Interviewer: Which surface of the target, an MmcQ-like protein, does this 77-residue minibinder cover?

The target sequence is: MTRDEVIAWCLAQPGAVETYPFGEHVLVVKVTGKAFAYIGFAENSIALRCGVTAEEAAAVRARHPDAMRPMGYQSRHGWNTITLDSSIPDAELQELLAASYDHARS

The starting binder is: SREVFMRLIRLLAAVARADPEVFEQLFGGRRYRSGREGFARLGEVLRKYLRRQPRRFRRLTGLTAGELEELIRRVSQ

Predicted complex (target, then binder):
Amino acid sequence: MTRDEVIAWCLAQPGAVETYPFGEHVLVVKVTGKAFAYIGFAENSIALRCGVTAEEAAAVRARHPDAMRPMGYQSRHGWNTITLDSSIPDAELQELLAASYDHARS
Amino acid sequence: SREVFMRLIRLLAAVARADPEVFEQLFGGRRYRSGREGFARLGEVLRKYLRRQPRRFRRLTGLTAGELEELIRRVSQ
């Protein structure tokens, strides 16, 4: 999936809201006031919540170690940065997107 | 420009949210390339929807066919 396709997927979700809390360079898509995707317009990467702990995030990263890295301090709360280099199958990336969305809804 | 890209993406999202066939067309089993090729495909999805369901397209998006073509043209530059 391309960045533009990820954005379209996110905004198609029920209750999804387009926000720019850090200015125009990063799109933060929220549901129920909680972020579920960070999308940088200058980067070919996104950030998703892959669990609630650093250990859960690391388990997801282990499946794609060349495409995924911890999202800085937020990795303690399950967040990973994902490079959109086509190495992750589209179906799997959509599952990660859906899981992040479900975390924000819960 | 980014604003024009986001306009097209918001239209796609609105249509995909309202129509499961479009959601499946966008996200069902497709191989996508990054950058310009991905965007060109997204524009074509909207064109096909407009051709097949022009009244519904107008209702969901507020755009005429001419306005859609102008939007697609602007993002292709």

Designer: It covers one face of the target's first helix, including acidic D4 and E5 and a nonpolar stretch of I7, A8, W9, L11 and A12, and extends to target E18, E24 and F41. Binder helix 1 supplies R2, M6, I9, R10, A13 and R17. Helix 2 adds F23 and F27, a loop adds Y32, and helix 3 adds L42. All structures and outcomes here are computed, with a prediction rather than an assay deciding each verdict. Every step is compared with the template, the best design so far.

Interviewer: What happens with G38F, in binder helix 3?

Designer: It is far superior by the score and becomes the template. The glycine only grazes target T2, whereas phenylalanine lies against target D4, E5 and A8, probably filling empty space. Binder R17 also gains contact with target Q13, and binder F39 with target D4, while binder R2 and M6 stop packing against target E24 and F41, respectively.

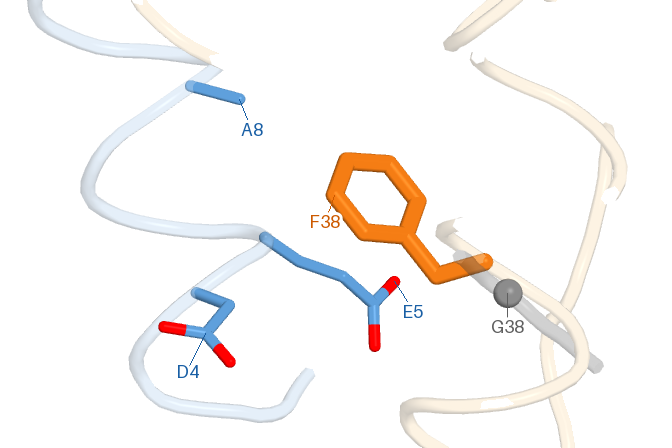
G38F, with the old residue in gray, the new one in orange, and target D4, E5 and A8 in blue. Each close-up shows one of several predicted models, with close polar atoms joined by dashes; the discussion ignores those that don't recur across predictions.

Interviewer: How does R17V, in helix 1, fare?

Designer: Predicted binding is much weaker, so arginine stays. It hydrogen-bonds to the backbone of target L11 and rests against target A12 and Q13. The short valine side chain cannot donate that bond and hardly reaches the other two residues. Binder I9 and F38 also lose contact with target D4.

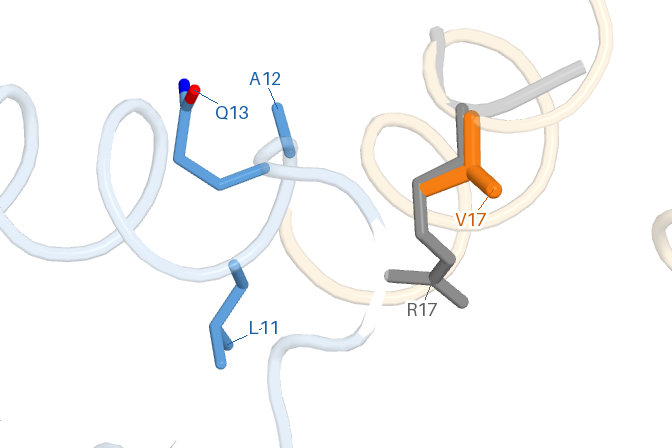
R17V beside target L11, A12 and Q13.

Interviewer: And reversing a charge in the binder's loop, with R31E?

Designer: That underperforms badly in silico and is dropped. The arginine only brushes target D90, and the variant has no reliable placement. Glutamate might repel that aspartate, but so faint a contact does not establish the cause.

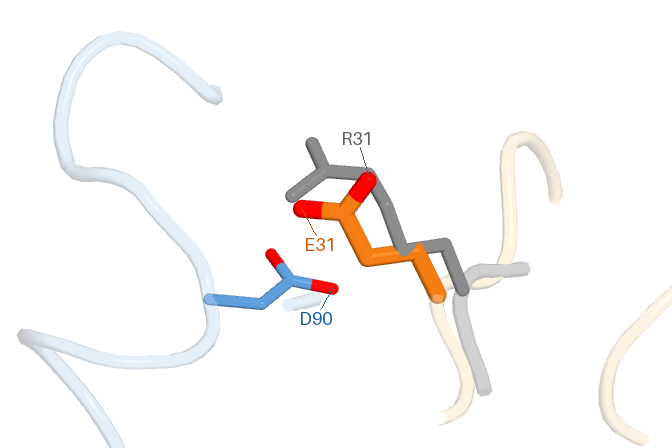
R31E near target D90.

Interviewer: What about R2M, at the start of helix 1?

Designer: The swap is predicted to be very harmful, leaving the template unchanged. Methionine still meets target F41, but gives up arginine's hydrogen bond to the backbone of target E24, and binder I9 loses target D4. Nonpolar contact alone seems insufficient here.

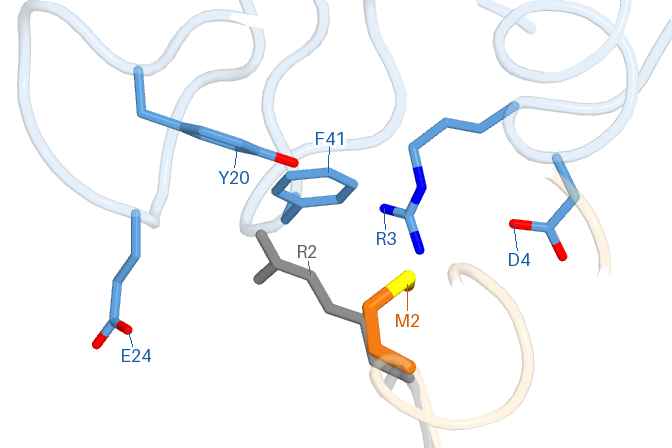
R2M with target Y20, E24 and F41 among its neighbours.

Interviewer: What does G35L do in helix 3?

Designer: It is far inferior by the score, and glycine remains. The glycine scarcely touches target T2, and with leucine the binding arrangement becomes uncertain. There may be too little room for a bulky side chain, though the contacts do not show this.

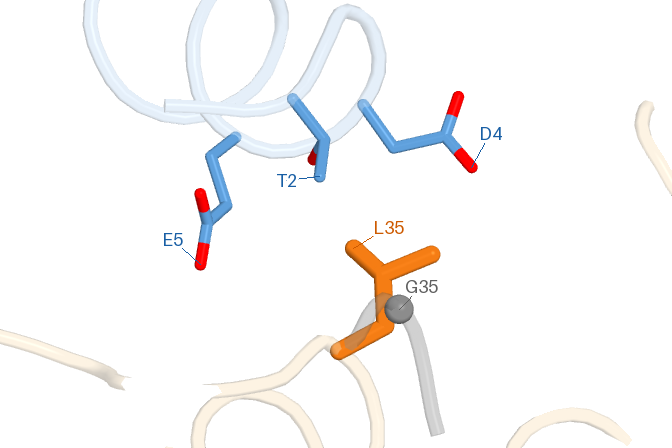
G35L near target T2, D4 and E5.

Interviewer: How about F23Q, in helix 2?

Designer: It is predicted to be strongly deleterious and is not kept. Phenylalanine covers target W9 and A12. Glutamine retains A12 and hydrogen-bonds to target Q13, but loses W9. Binder A16 picks up target A12, while binder R17 loses its packing on target A12 and Q13, and binder I9 loses target D4. The new bond apparently cannot repay the lost packing.

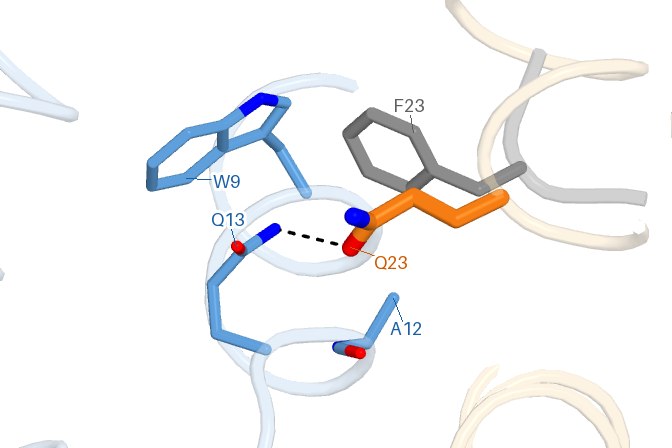
F23Q beside target W9, A12 and Q13.

Interviewer: Back in the loop, what comes of Y32R?

Designer: Predicted binding is far weaker, so tyrosine stays. Its ring lies against target E5, whereas arginine merely skims target D90. Binder F27 gains contact with target M1 and a backbone hydrogen bond with target Q94, seemingly too little compensation. An acidic neighbourhood does not automatically reward a positive charge.

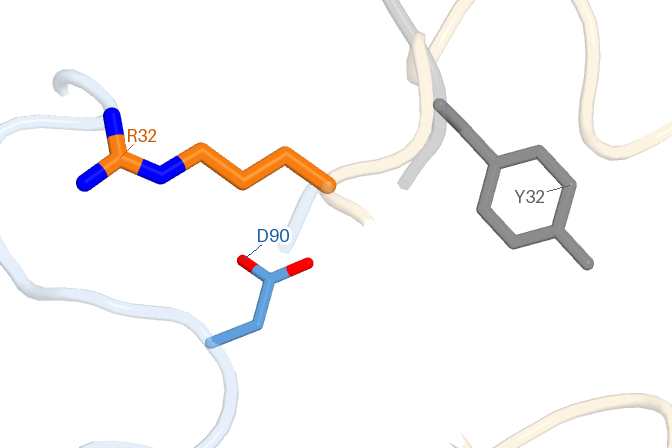
Y32R shown with target D90.

Interviewer: What is the result of A13R, in helix 1?

Designer: This step is much inferior by the score and is set aside. Like alanine, arginine contacts target L11, and it adds a hydrogen bond to the backbone of target A16. However, binder I9 trades target D4 and I7 for L11, binder F5 takes up D4 and I7, and binder R17 loses target A12. That suggests the larger side chain shifts the helix.

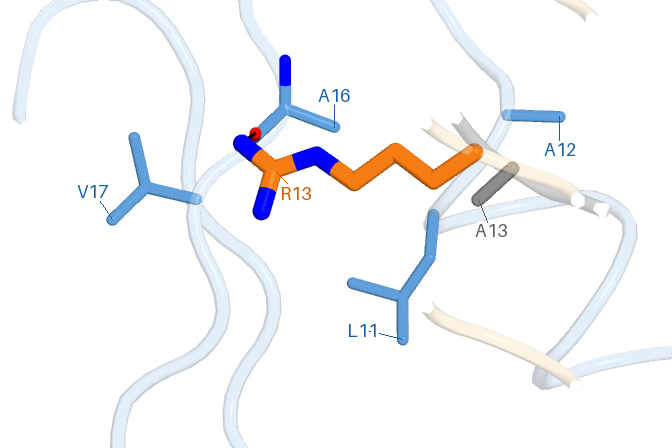
A13R among target L11, A12, A16 and V17.

Interviewer: And an aromatic swap, R17Y?

Designer: In silico it greatly underperforms the template, which stands. Tyrosine meets target P14, replacing arginine's bond to target L11 and its packing on A12 and Q13. Binder F5 and I9 change partners as in the previous step, and binder A13 loses target L11, again suggesting a displaced helix.

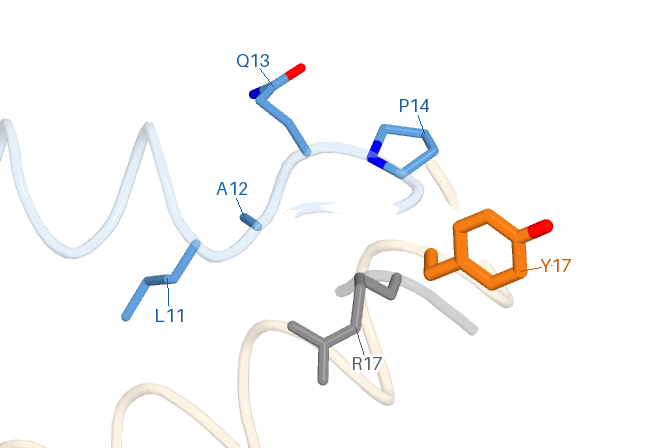
R17Y with target L11, A12, Q13 and P14.

Interviewer: What about R17M?

Designer: It is predicted to be highly deleterious, so it is discarded. Methionine is long and flexible, but its side chain cannot reproduce arginine's hydrogen bond to the backbone of target L11. The modelled complex is too uncertain to assign new contacts.

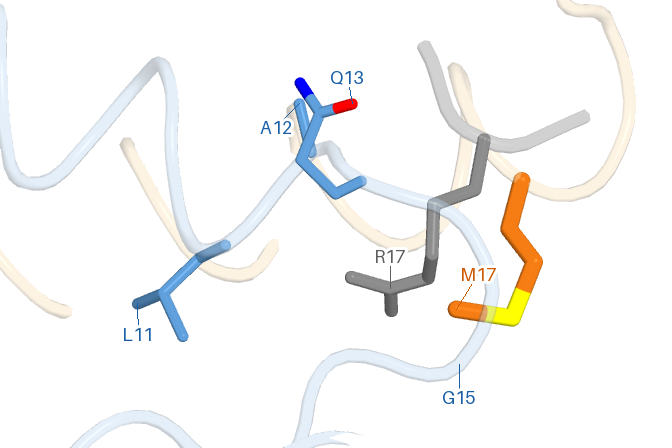
R17M near target L11, A12, Q13 and G15.

Interviewer: And R17F?

Designer: Predicted binding is much weaker, and the template holds. Phenylalanine has no side-chain donor for the backbone of target L11 either. That is a plausible cause, although no dependable pose shows where the ring goes.

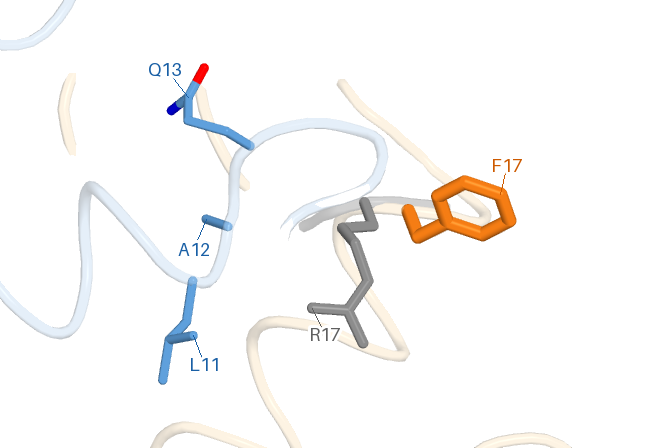
R17F alongside target L11, A12 and Q13.

Interviewer: What happens with L11A, in the binder's own helix 1?

Designer: It is predicted to be beneficial and joins G38F in the template. Neither leucine nor alanine makes a consistent contact with the target, so the interface contacts do not explain the gain.

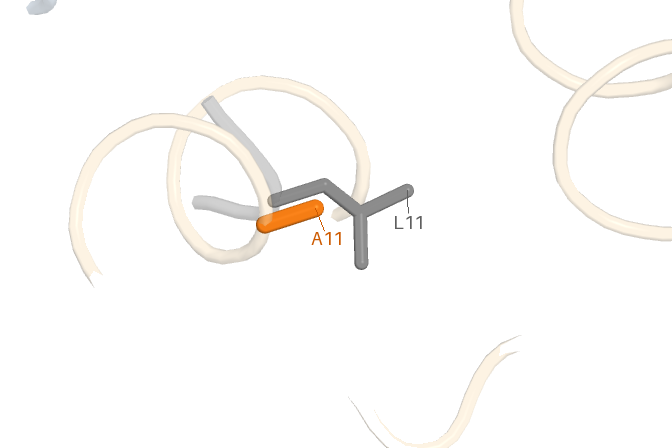
L11A on the binder, with no target residue close enough to draw.

Interviewer: How does M6R, in the same helix, compare?

Designer: By the score it is far inferior, so methionine is retained. Methionine rests against target I7, while the arginine variant cannot be placed with confidence. A charged group probably suits this nonpolar spot poorly, since burying it means stripping away water.

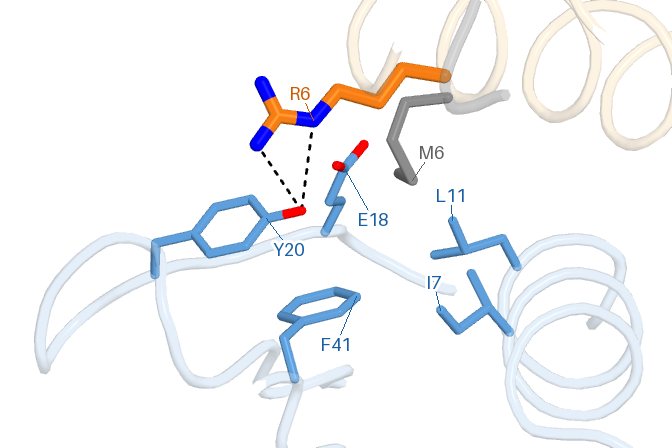
M6R with target I7, L11, E18, Y20 and F41.

Interviewer: What does R2Y give?

Designer: It gives much weaker predicted binding and is not adopted. Tyrosine keeps the contact with target F41 and hydrogen-bonds to target Y20 instead of the backbone of E24. The two bonds do not appear interchangeable, and arginine's charge may matter too.

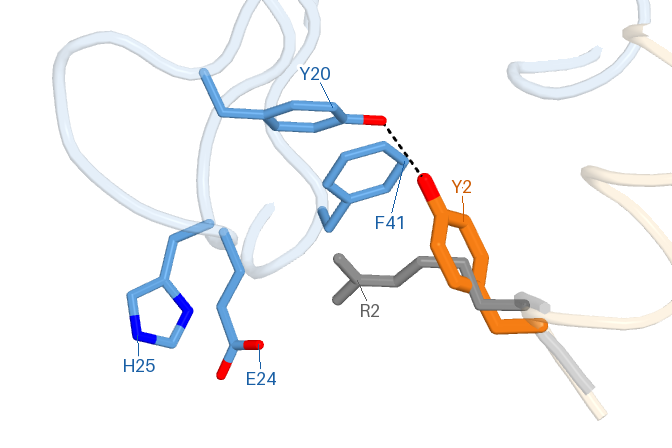
R2Y beside target Y20, E24, H25 and F41.

Interviewer: And R2W?

Designer: Tryptophan is predicted to be very harmful, so arginine keeps its place. No trustworthy arrangement emerges for this variant. The rigid, neutral ring may be unable to reach the backbone of target E24 while lying against F41, as arginine does.

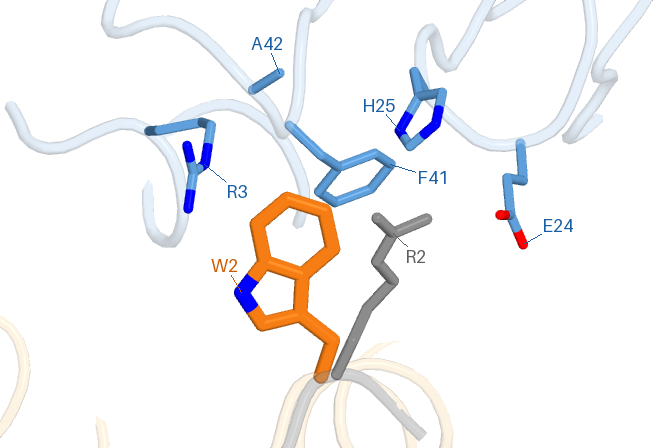
R2W near target R3, E24, H25, F41 and A42.

Interviewer: What follows from F23G, in helix 2?

Designer: It underperforms in silico and is left out. Glycine loses the packing on target W9 and A12, although binder A16 gains contact with A12. Both swaps at this position give up target W9, which suggests that the aromatic contact is useful.

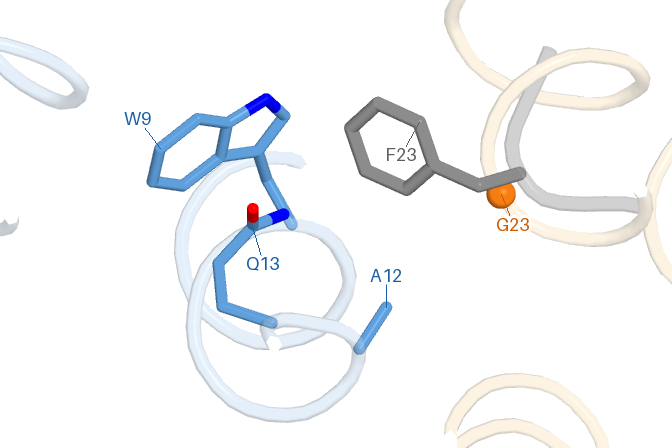
F23G with target W9, A12 and Q13.

Interviewer: How does R17F fare now that the template carries L11A?

Designer: It is again far inferior by the score and is rejected. Arginine still bonds to the backbone of target L11 in this template, and the phenylalanine variant still lacks a convincing placement.

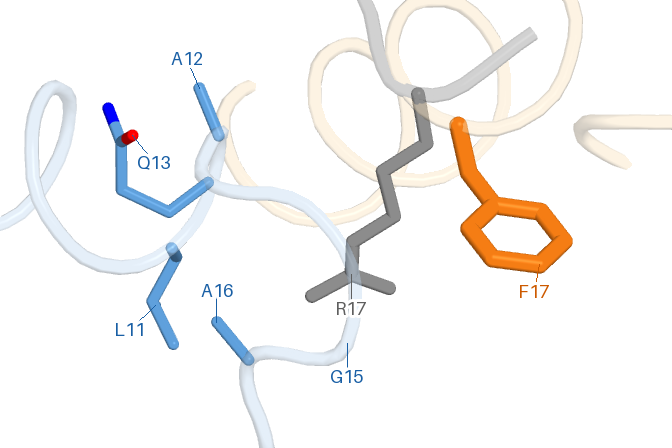
R17F among target L11, A12, Q13, G15 and A16.

Interviewer: What about L12F, in helix 1?

Designer: That swap outperforms the template in silico and is carried forward. Leucine only just reaches target A8, whereas phenylalanine packs against it. The small alanine probably leaves room for a broad ring to cover more of the target helix.

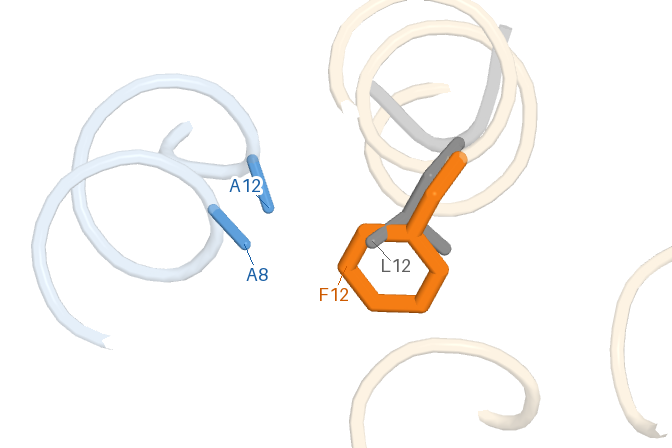
L12F beside target A8 and A12.

Interviewer: And at the neighbouring position, A13E?

Designer: It is predicted to be severely deleterious, so alanine stays. Alanine sits against target L11, and with glutamate the pose is unresolved. Since large side chains of either charge fare poorly, this spot seems to suit something small and nonpolar.

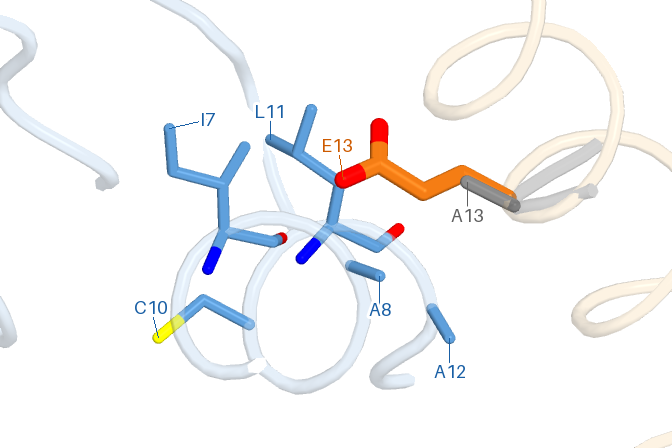
A13E near target I7, A8, C10, L11 and A12.

Interviewer: Which design ranks highest overall?

Designer: The one carrying G38F, L11A and L12F. It is far superior to the start by the score, and its interface is confidently predicted.

Its sequence is: SREVFMRLIRAFAAVARADPEVFEQLFGGRRYRSGREFFARLGEVLRKYLRRQPRRFRRLTGLTAGELEELIRRVSQ

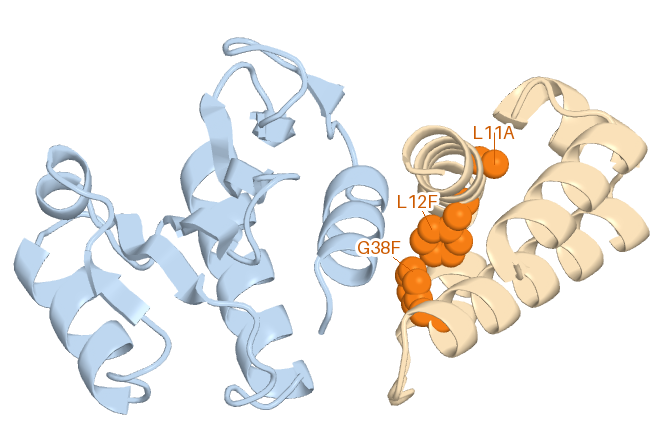
The whole final complex, with the target in pale blue, the binder in pale orange and the side chains changed by G38F, L11A and L12F as orange spheres.

Interviewer: What does this target want from a binder?

Designer: The predictions favor aromatic cover over the target's first helix: binder F38 on target D4, E5 and A8, binder F12 on target A8, binder F23 on target W9 and A12, and binder Y32 on target E5. They also favor nonpolar binder M6 against target I7 and small binder A13 against target L11. At either end of binder helix 1, they prefer arginine to every alternative tried, with R2 and R17 bonding to the target backbone at E24 and L11.

Binder I9, F27 and F39 add packing, and binder R10 forms a salt bridge with target E18, though no swap tests these. Alanine is preferred to leucine at binder position 11, for unclear reasons.

On the binder, the predictions argue against replacing R2 or R17, removing the rings at 23 and 32, placing large charged residues at 6 or 13, reversing the charge at 31, or putting leucine at 35.